Biochemist: The target is a DUF4936 family protein from Betaproteobacteria: MGYDMQTATTLFVYYKITTAQHVTTLHLLRLMAQNLKAQYRDLEIEMMQRPEVSSDGLETWMEVYRYPGGVTSEMIAKIATSAQESGLPLARKVEIFIPLV

The starting minibinder is: SLEGFSPEERKLMRLLRRLKRSFERGLREQYQRLQNGDNDDELAATKENMEQMKRGFRRSMRQLIRQELGPEAEDEMMRELMQ

In silico complex, binder last:
Amino acid sequence: MGYDMQTATTLFVYYKITTAQHVTTLHLLRLMAQNLKAQYRDLEIEMMQRPEVSSDGLETWMEVYRYPGGVTSEMIAKIATSAQESGLPLARKVEIFIPLV
Amino acid sequence: SLEGFSPEERKLMRLLRRLKRSFERGLREQYQRLQNGDNDDELAATKENMEQMKRGFRRSMRQLIRQELGPEAEDEMMRELMQ
């Protein structure tokens, strides 16, 4: 019996940006996603935001990463480095989830 | 000056300049929030972090240029963008 059943790790990355940053940050995020998919051909990346903007003019964005067999710690580090190299916000929150069974 | 640029190059430069203005405005707002003690944000903006973001922004603009026009256009377009 194999017990490495946590193989389907999903990575969630979220952060807040001002609306003024929206257009540029979206271009930067798309470029980073393109680069990551070139390195990890089967990597799936979803990008979404909360529908509401805070009274302070802050948007909350979410990036969701999935990979066959799960997102590895090596990939998580690469994603963080790639975000920095792309000019994305540095104050990014990271959460790791596995399937609820 | 854009006098030596093709129509395709001029169109891309207009986009890059809009991205640059939006990026710079965003950094300014982020910095202002930090100075005013508005710590509801996860937008950490120190001078060092802002410089890292600026370097990443420039790297990304170079990549956009390479993708649209090829590597030969990269240096001239960046020079014009950054003046």

Structural biologist: Every structure here is modelled, and every effect on binding is predicted rather than measured.

Biochemist: Does the binder attach better after L19->I + F23->V + E42->K?

Structural biologist: Binder L19 touches target V23, T24 and H27; F23 meets target T24, and E42 target K93. Predicted binding is far weaker. In a different pose, I19 and V23 meet target H27 and K42 disengages. The branched side chains may fit poorly.

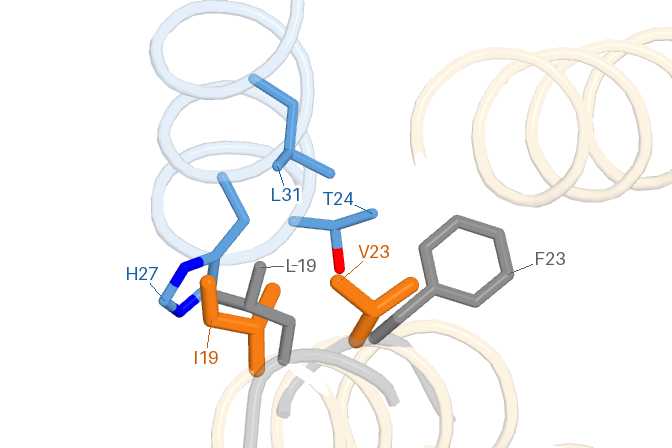
L19->I + F23->V near target T24, H27 and L31, old binder overlaid on the new pose, with old side chains gray, new orange and target residues blue. Throughout, dashed lines are the polar contacts of just the one model drawn; the text goes by what most predictions agree on, which may be fewer bonds.

Biochemist: Assume L15->Y + S22->A + E42->K. Does binding drop?

Structural biologist: L15 grazes target H27, S22 hydrogen-bonds to target A20 and T24, and E42 meets target K93. Yes, it's predicted to drop. Y15 hydrogen-bonds to target H27, but losing the serine's bonds and the glutamate's contact may outweigh that.

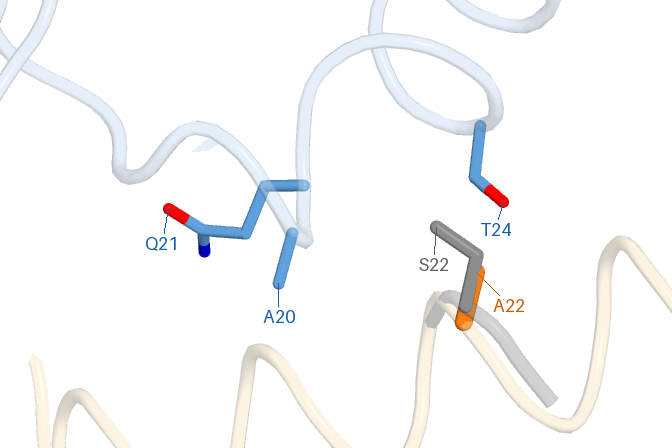
S22->A beside target A20, Q21 and T24.

Biochemist: What's the effect of R25->Q + N49->Q?

Structural biologist: R25, in the first helix, rests against target A20; N49, in the second, against target L90. The prediction is positive, making this the parent. Both contacts persist, and S22 gains a bond to target T24's backbone. Glutamine may suit these nonpolar neighbours, though neither mutation is isolated.

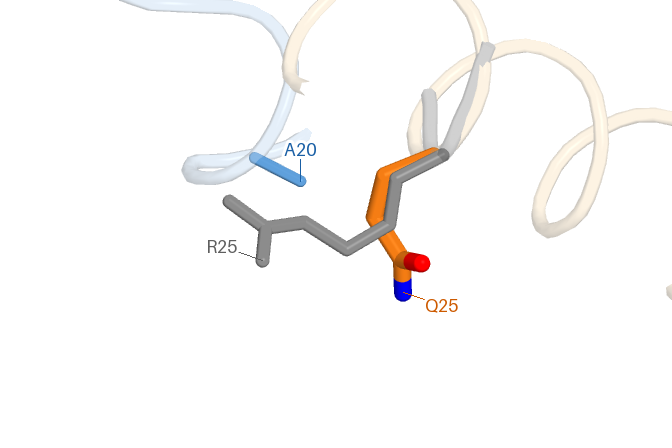
R25->Q beside target A20.

Biochemist: Does R18->K + L64->F improve attachment?

Structural biologist: R18 lies against target V23, and L64 against target L31. No, predicted attachment weakens. K18 only brushes target T24 and F64 moves to target H27, suggesting the original pairings fit better.

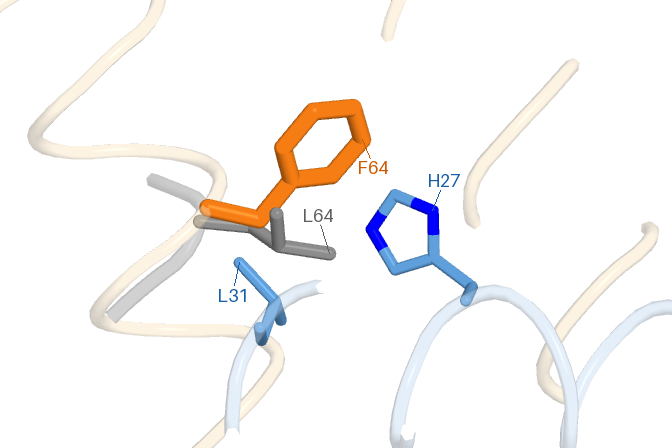
L64->F near target H27 and L31.

Biochemist: Suppose we take G56->S + Q67->R. Does binding fall?

Structural biologist: G56 skims target Q84 through G87, and Q67 skims target L31 and Q34. Yes, it's predicted to fall steeply. Both replacements add hydrogen bonds, but packing elsewhere on target E85, L90 and L31 suffers. Serine may crowd a close approach.

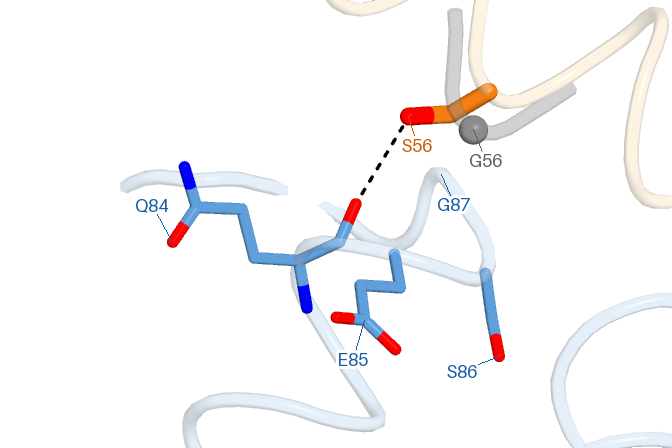
G56->S beside target Q84 through G87.

Biochemist: What does F23->L + Q32->E + M53->Q do?

Structural biologist: F23 touches target T24, Q32 has no steady partner, and M53 touches target P89 and L90. Positive, the prediction says, so this becomes the parent. L23 keeps its contact, E32 stays free, and Q53 shifts to target L88. Which mutation helps is unclear.

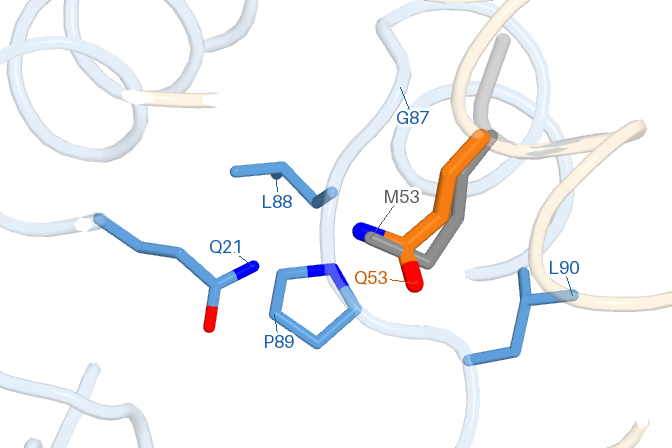
M53->Q near target L88, P89 and L90.

Biochemist: Is attachment better after L19->V + E42->Q?

Structural biologist: L19 nestles among target V23, T24 and H27, while E42 now lacks a partner. No, it's predicted to be much poorer, with no reliable pose. Valine may be too short to span that patch.

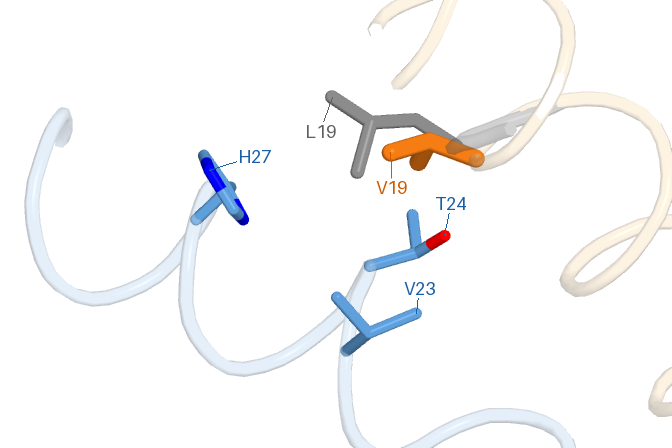
L19->V overlaid on the parent's pose, near target V23, T24 and H27.

Biochemist: Assume R33->Y + Q53->M. Does binding drop?

Structural biologist: R33 bonds to target D56's backbone and touches target L58; Q53 meets target L88. No, it's predicted to stay level, and the parent stays. Y33 makes only glancing contact and M53 meets target P89, so glutamine seems dispensable there.

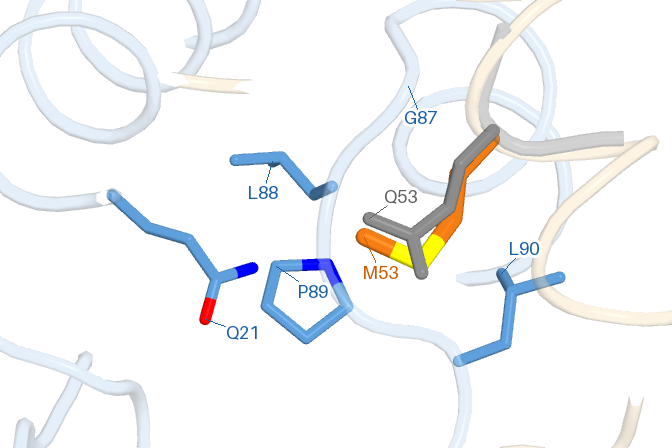
Q53->M near target L88 and P89.

Biochemist: What's the effect of G26->E + Q53->N?

Structural biologist: G26 grazes target T18, A20 and Q21, and Q53 rests on target L88. The prediction is strongly negative, without a dependable pose. Glutamate may lack room, or asparagine may lack reach.

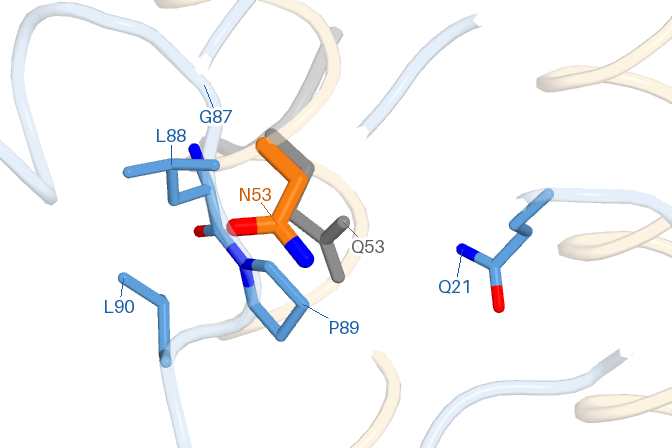
Q53->N overlaid on the parent's pose, near target G87 through L90.

Biochemist: Does S22->D + N39->E attach better?

Structural biologist: S22 hydrogen-bonds to target A20 and T24; N39, in the binder's loop, has no steady partner. No, predicted attachment is about as before. D22 loses those bonds and E39 stays free, so the bonds appear optional.

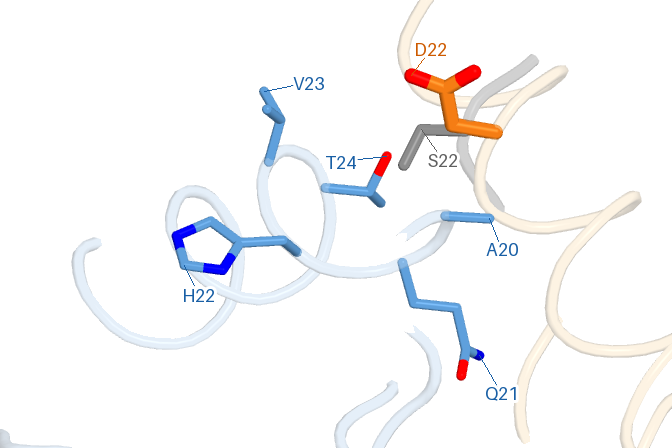
S22->D beside target A20, Q21 and T24.

Biochemist: With L23->Q + M61->F, does binding fall?

Structural biologist: L23 contacts target T24, and M61 brushes target L28. Yes, it's predicted to fall. Q23 keeps its contact, while F61 has none. A polar residue at 23 or extra bulk at 61 might disturb hydrophobic packing.

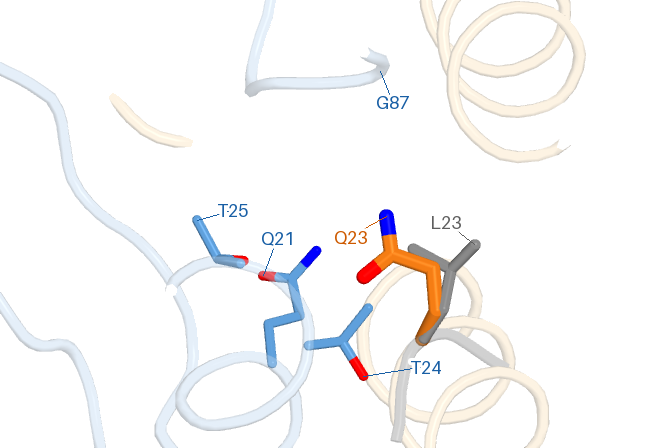
L23->Q near target Q21 and T24.

Biochemist: And the effect of L23->R + E42->Q + Q53->M?

Structural biologist: L23 meets target T24, E42 is unpartnered, and Q53 meets target L88. The computed effect is negative. R23 bonds to target G87's backbone, Q42 reaches target K93, and M53 touches only lightly. Burying arginine's charge may cost more than its bond returns.

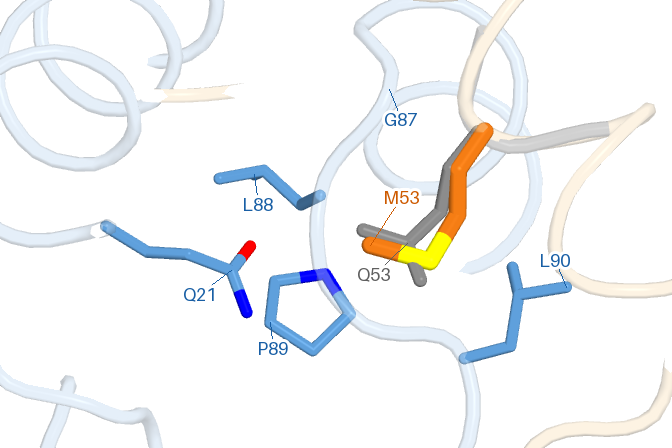
Q53->M near target Q21 and G87 through L90.

Biochemist: Does N39->H + G56->T improve attachment?

Structural biologist: N39 has no lasting contact, and G56 skims target Q84 through G87. No, predicted attachment is far worse, and no trustworthy pose emerges. Like serine, threonine probably needs space that isn't there.

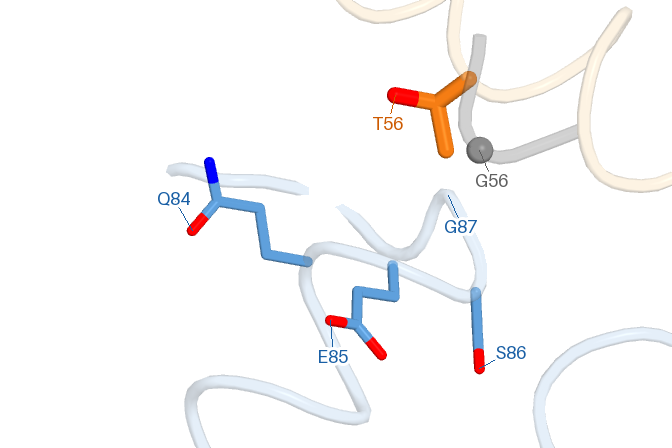
G56->T beside target Q84 through G87.

Biochemist: Suppose L15->Y + E42->Q goes in. Does binding drop?

Structural biologist: L15 grazes target H27, and E42 is free. No, it's predicted to hold level. Y15 hydrogen-bonds to target H27, Q42 contacts target Y14, K16 and K93, and salt bridges form elsewhere. The contacts don't explain the lack of gain.

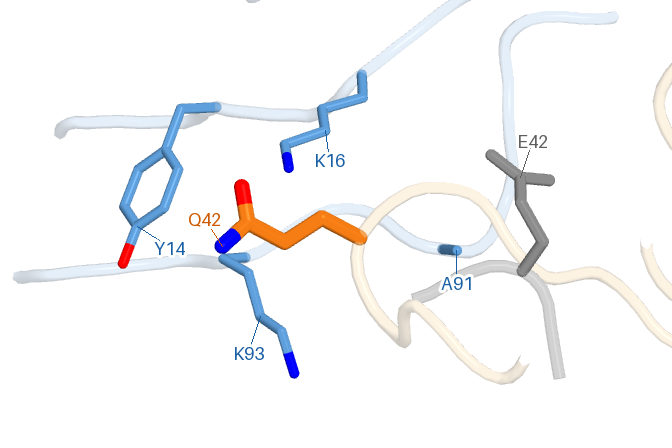
E42->Q near target Y14, K16 and K93, old binder overlaid on the new pose.

Biochemist: What does S22->G + D38->L do?

Structural biologist: S22 bonds to target A20 and T24, while loop residue D38 has no steady partner. The predicted effect is positive, giving a new parent. G22 only brushes the target, L38 stays free, and Q53 gains a bond to target G87's backbone. Glycine may let the helix settle closer, but leucine could contribute too.

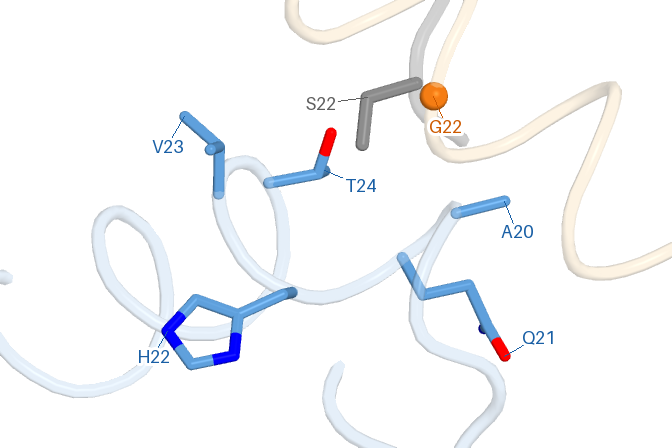
S22->G beside target A20, Q21 and T24.

Biochemist: Is attachment better with L23->I + S60->Q?

Structural biologist: L23 now grazes target Q21 and T24, and S60 bonds to target S86's backbone. No, it's predicted to be far weaker. I23 meets target H27 and L28, and Q60 reaches target L31, N35 and S86. The pose shifts and binder L15, R18 and L19 lose contacts, perhaps because glutamine needs more room.

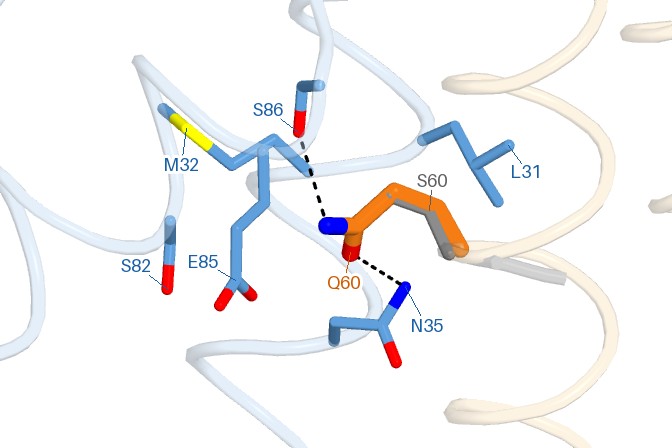
S60->Q near target L31, N35 and S86, old binder overlaid on the new pose.

Biochemist: Assume L19->P + R59->Y + Q67->M. Does binding fall?

Structural biologist: L19 covers target V23, T24 and H27; R59 bonds to target E85's backbone, and Q67 to target Q34. Yes, it's predicted to fall sharply, leaving the pose uncertain. Proline likely distorts the helix, and both polar bonds may go.

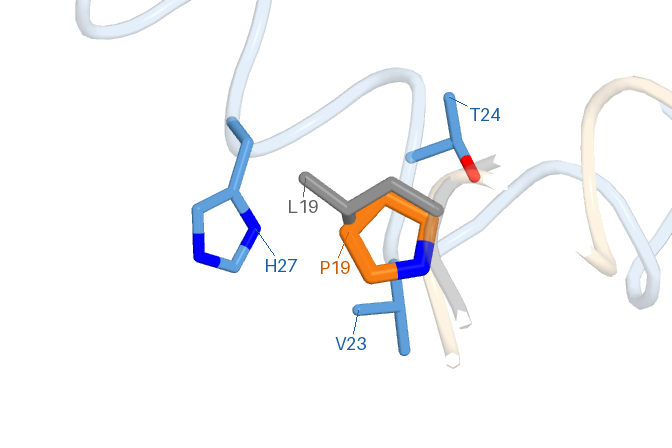
L19->P overlaid on the parent's pose, near target V23, T24 and H27.

Biochemist: What's the effect of G22->R + G56->A?

Structural biologist: G22 skims target A20, Q21 and T24, and G56 skims target Q84 through G87. The prediction is strongly negative, with no convincing pose. Either added side chain could wedge the proteins apart.

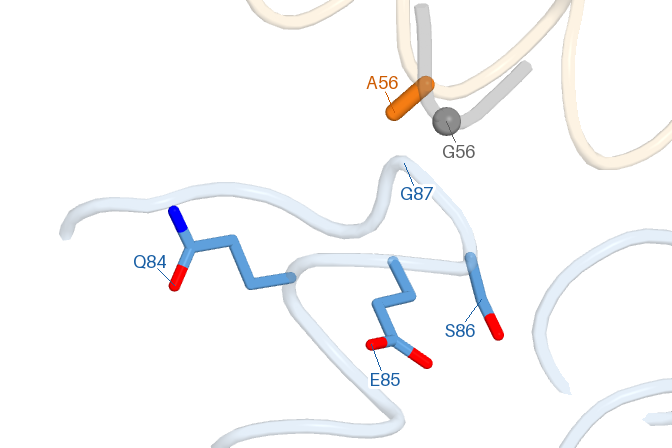
G56->A beside target Q84 through G87.

Biochemist: Does Q30->L + R33->K attach better?

Structural biologist: Q30 brushes target Q21, and R33 brushes target T18 and D56 through L58. No, predicted attachment is about the same, so the parent stays. Both replacements lean on target L58, which apparently adds little.

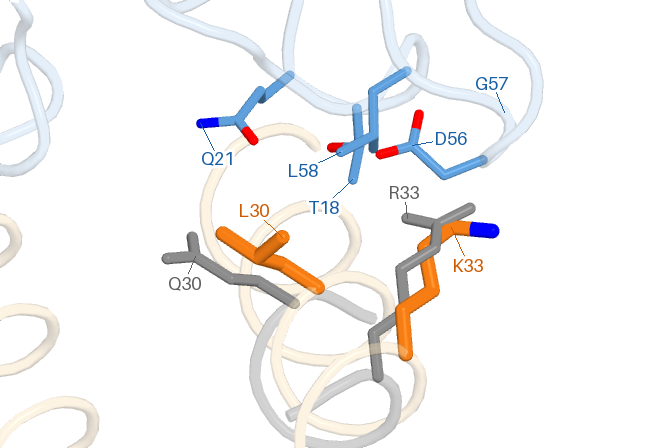
Q30->L + R33->K near target T18, Q21 and L58.

Biochemist: Which design comes out best?

Structural biologist: The one carrying S22->G + F23->L + R25->Q + Q32->E + D38->L + N49->Q + M53->Q, predicted to bind far better than the start: SLEGFSPEERKLMRLLRRLKRGLEQGLREQYERLQNGLNDDELAATKEQMEQQKRGFRRSMRQLIRQELGPEAEDEMMRELMQ

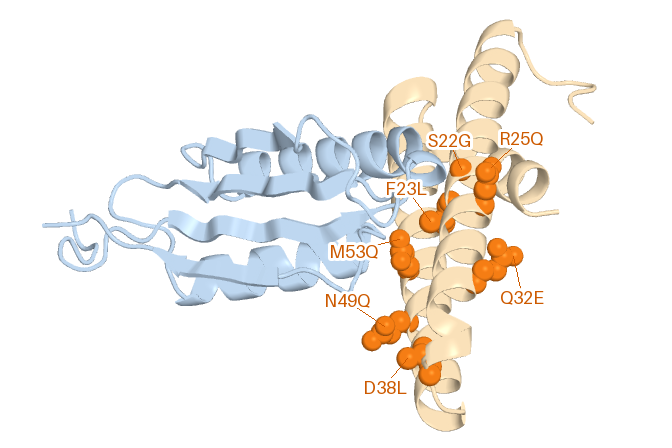
The final complex, target pale blue and binder pale orange, with side chains that differ from the start as orange spheres.

Biochemist: So what does this target want from a binder?

Structural biologist: The predictions favor two closely fitting helices. On the first, L19 covers target V23, T24 and H27, supported by L15, R18 and Q25. On the second, Q49, Q52 and Q53 line the target's G87 to L90 loop, while hydrophobic F57 and L64 cover target L28 and L31. Binder R59 and S60 hydrogen-bond to the target's backbone, and Q63 and Q67 to target N35 and Q34.

They also favor glycine at binder positions 26 and 56, a small residue at 22, serine at 60, and leucine at 19, 23 and 64. Since mutations come in groups, these preferences are inferences, firmest at 19 and 56, where every replacement accompanies a large predicted loss. Avoid adding bulk at the close approaches or trading packing for extra hydrogen bonds.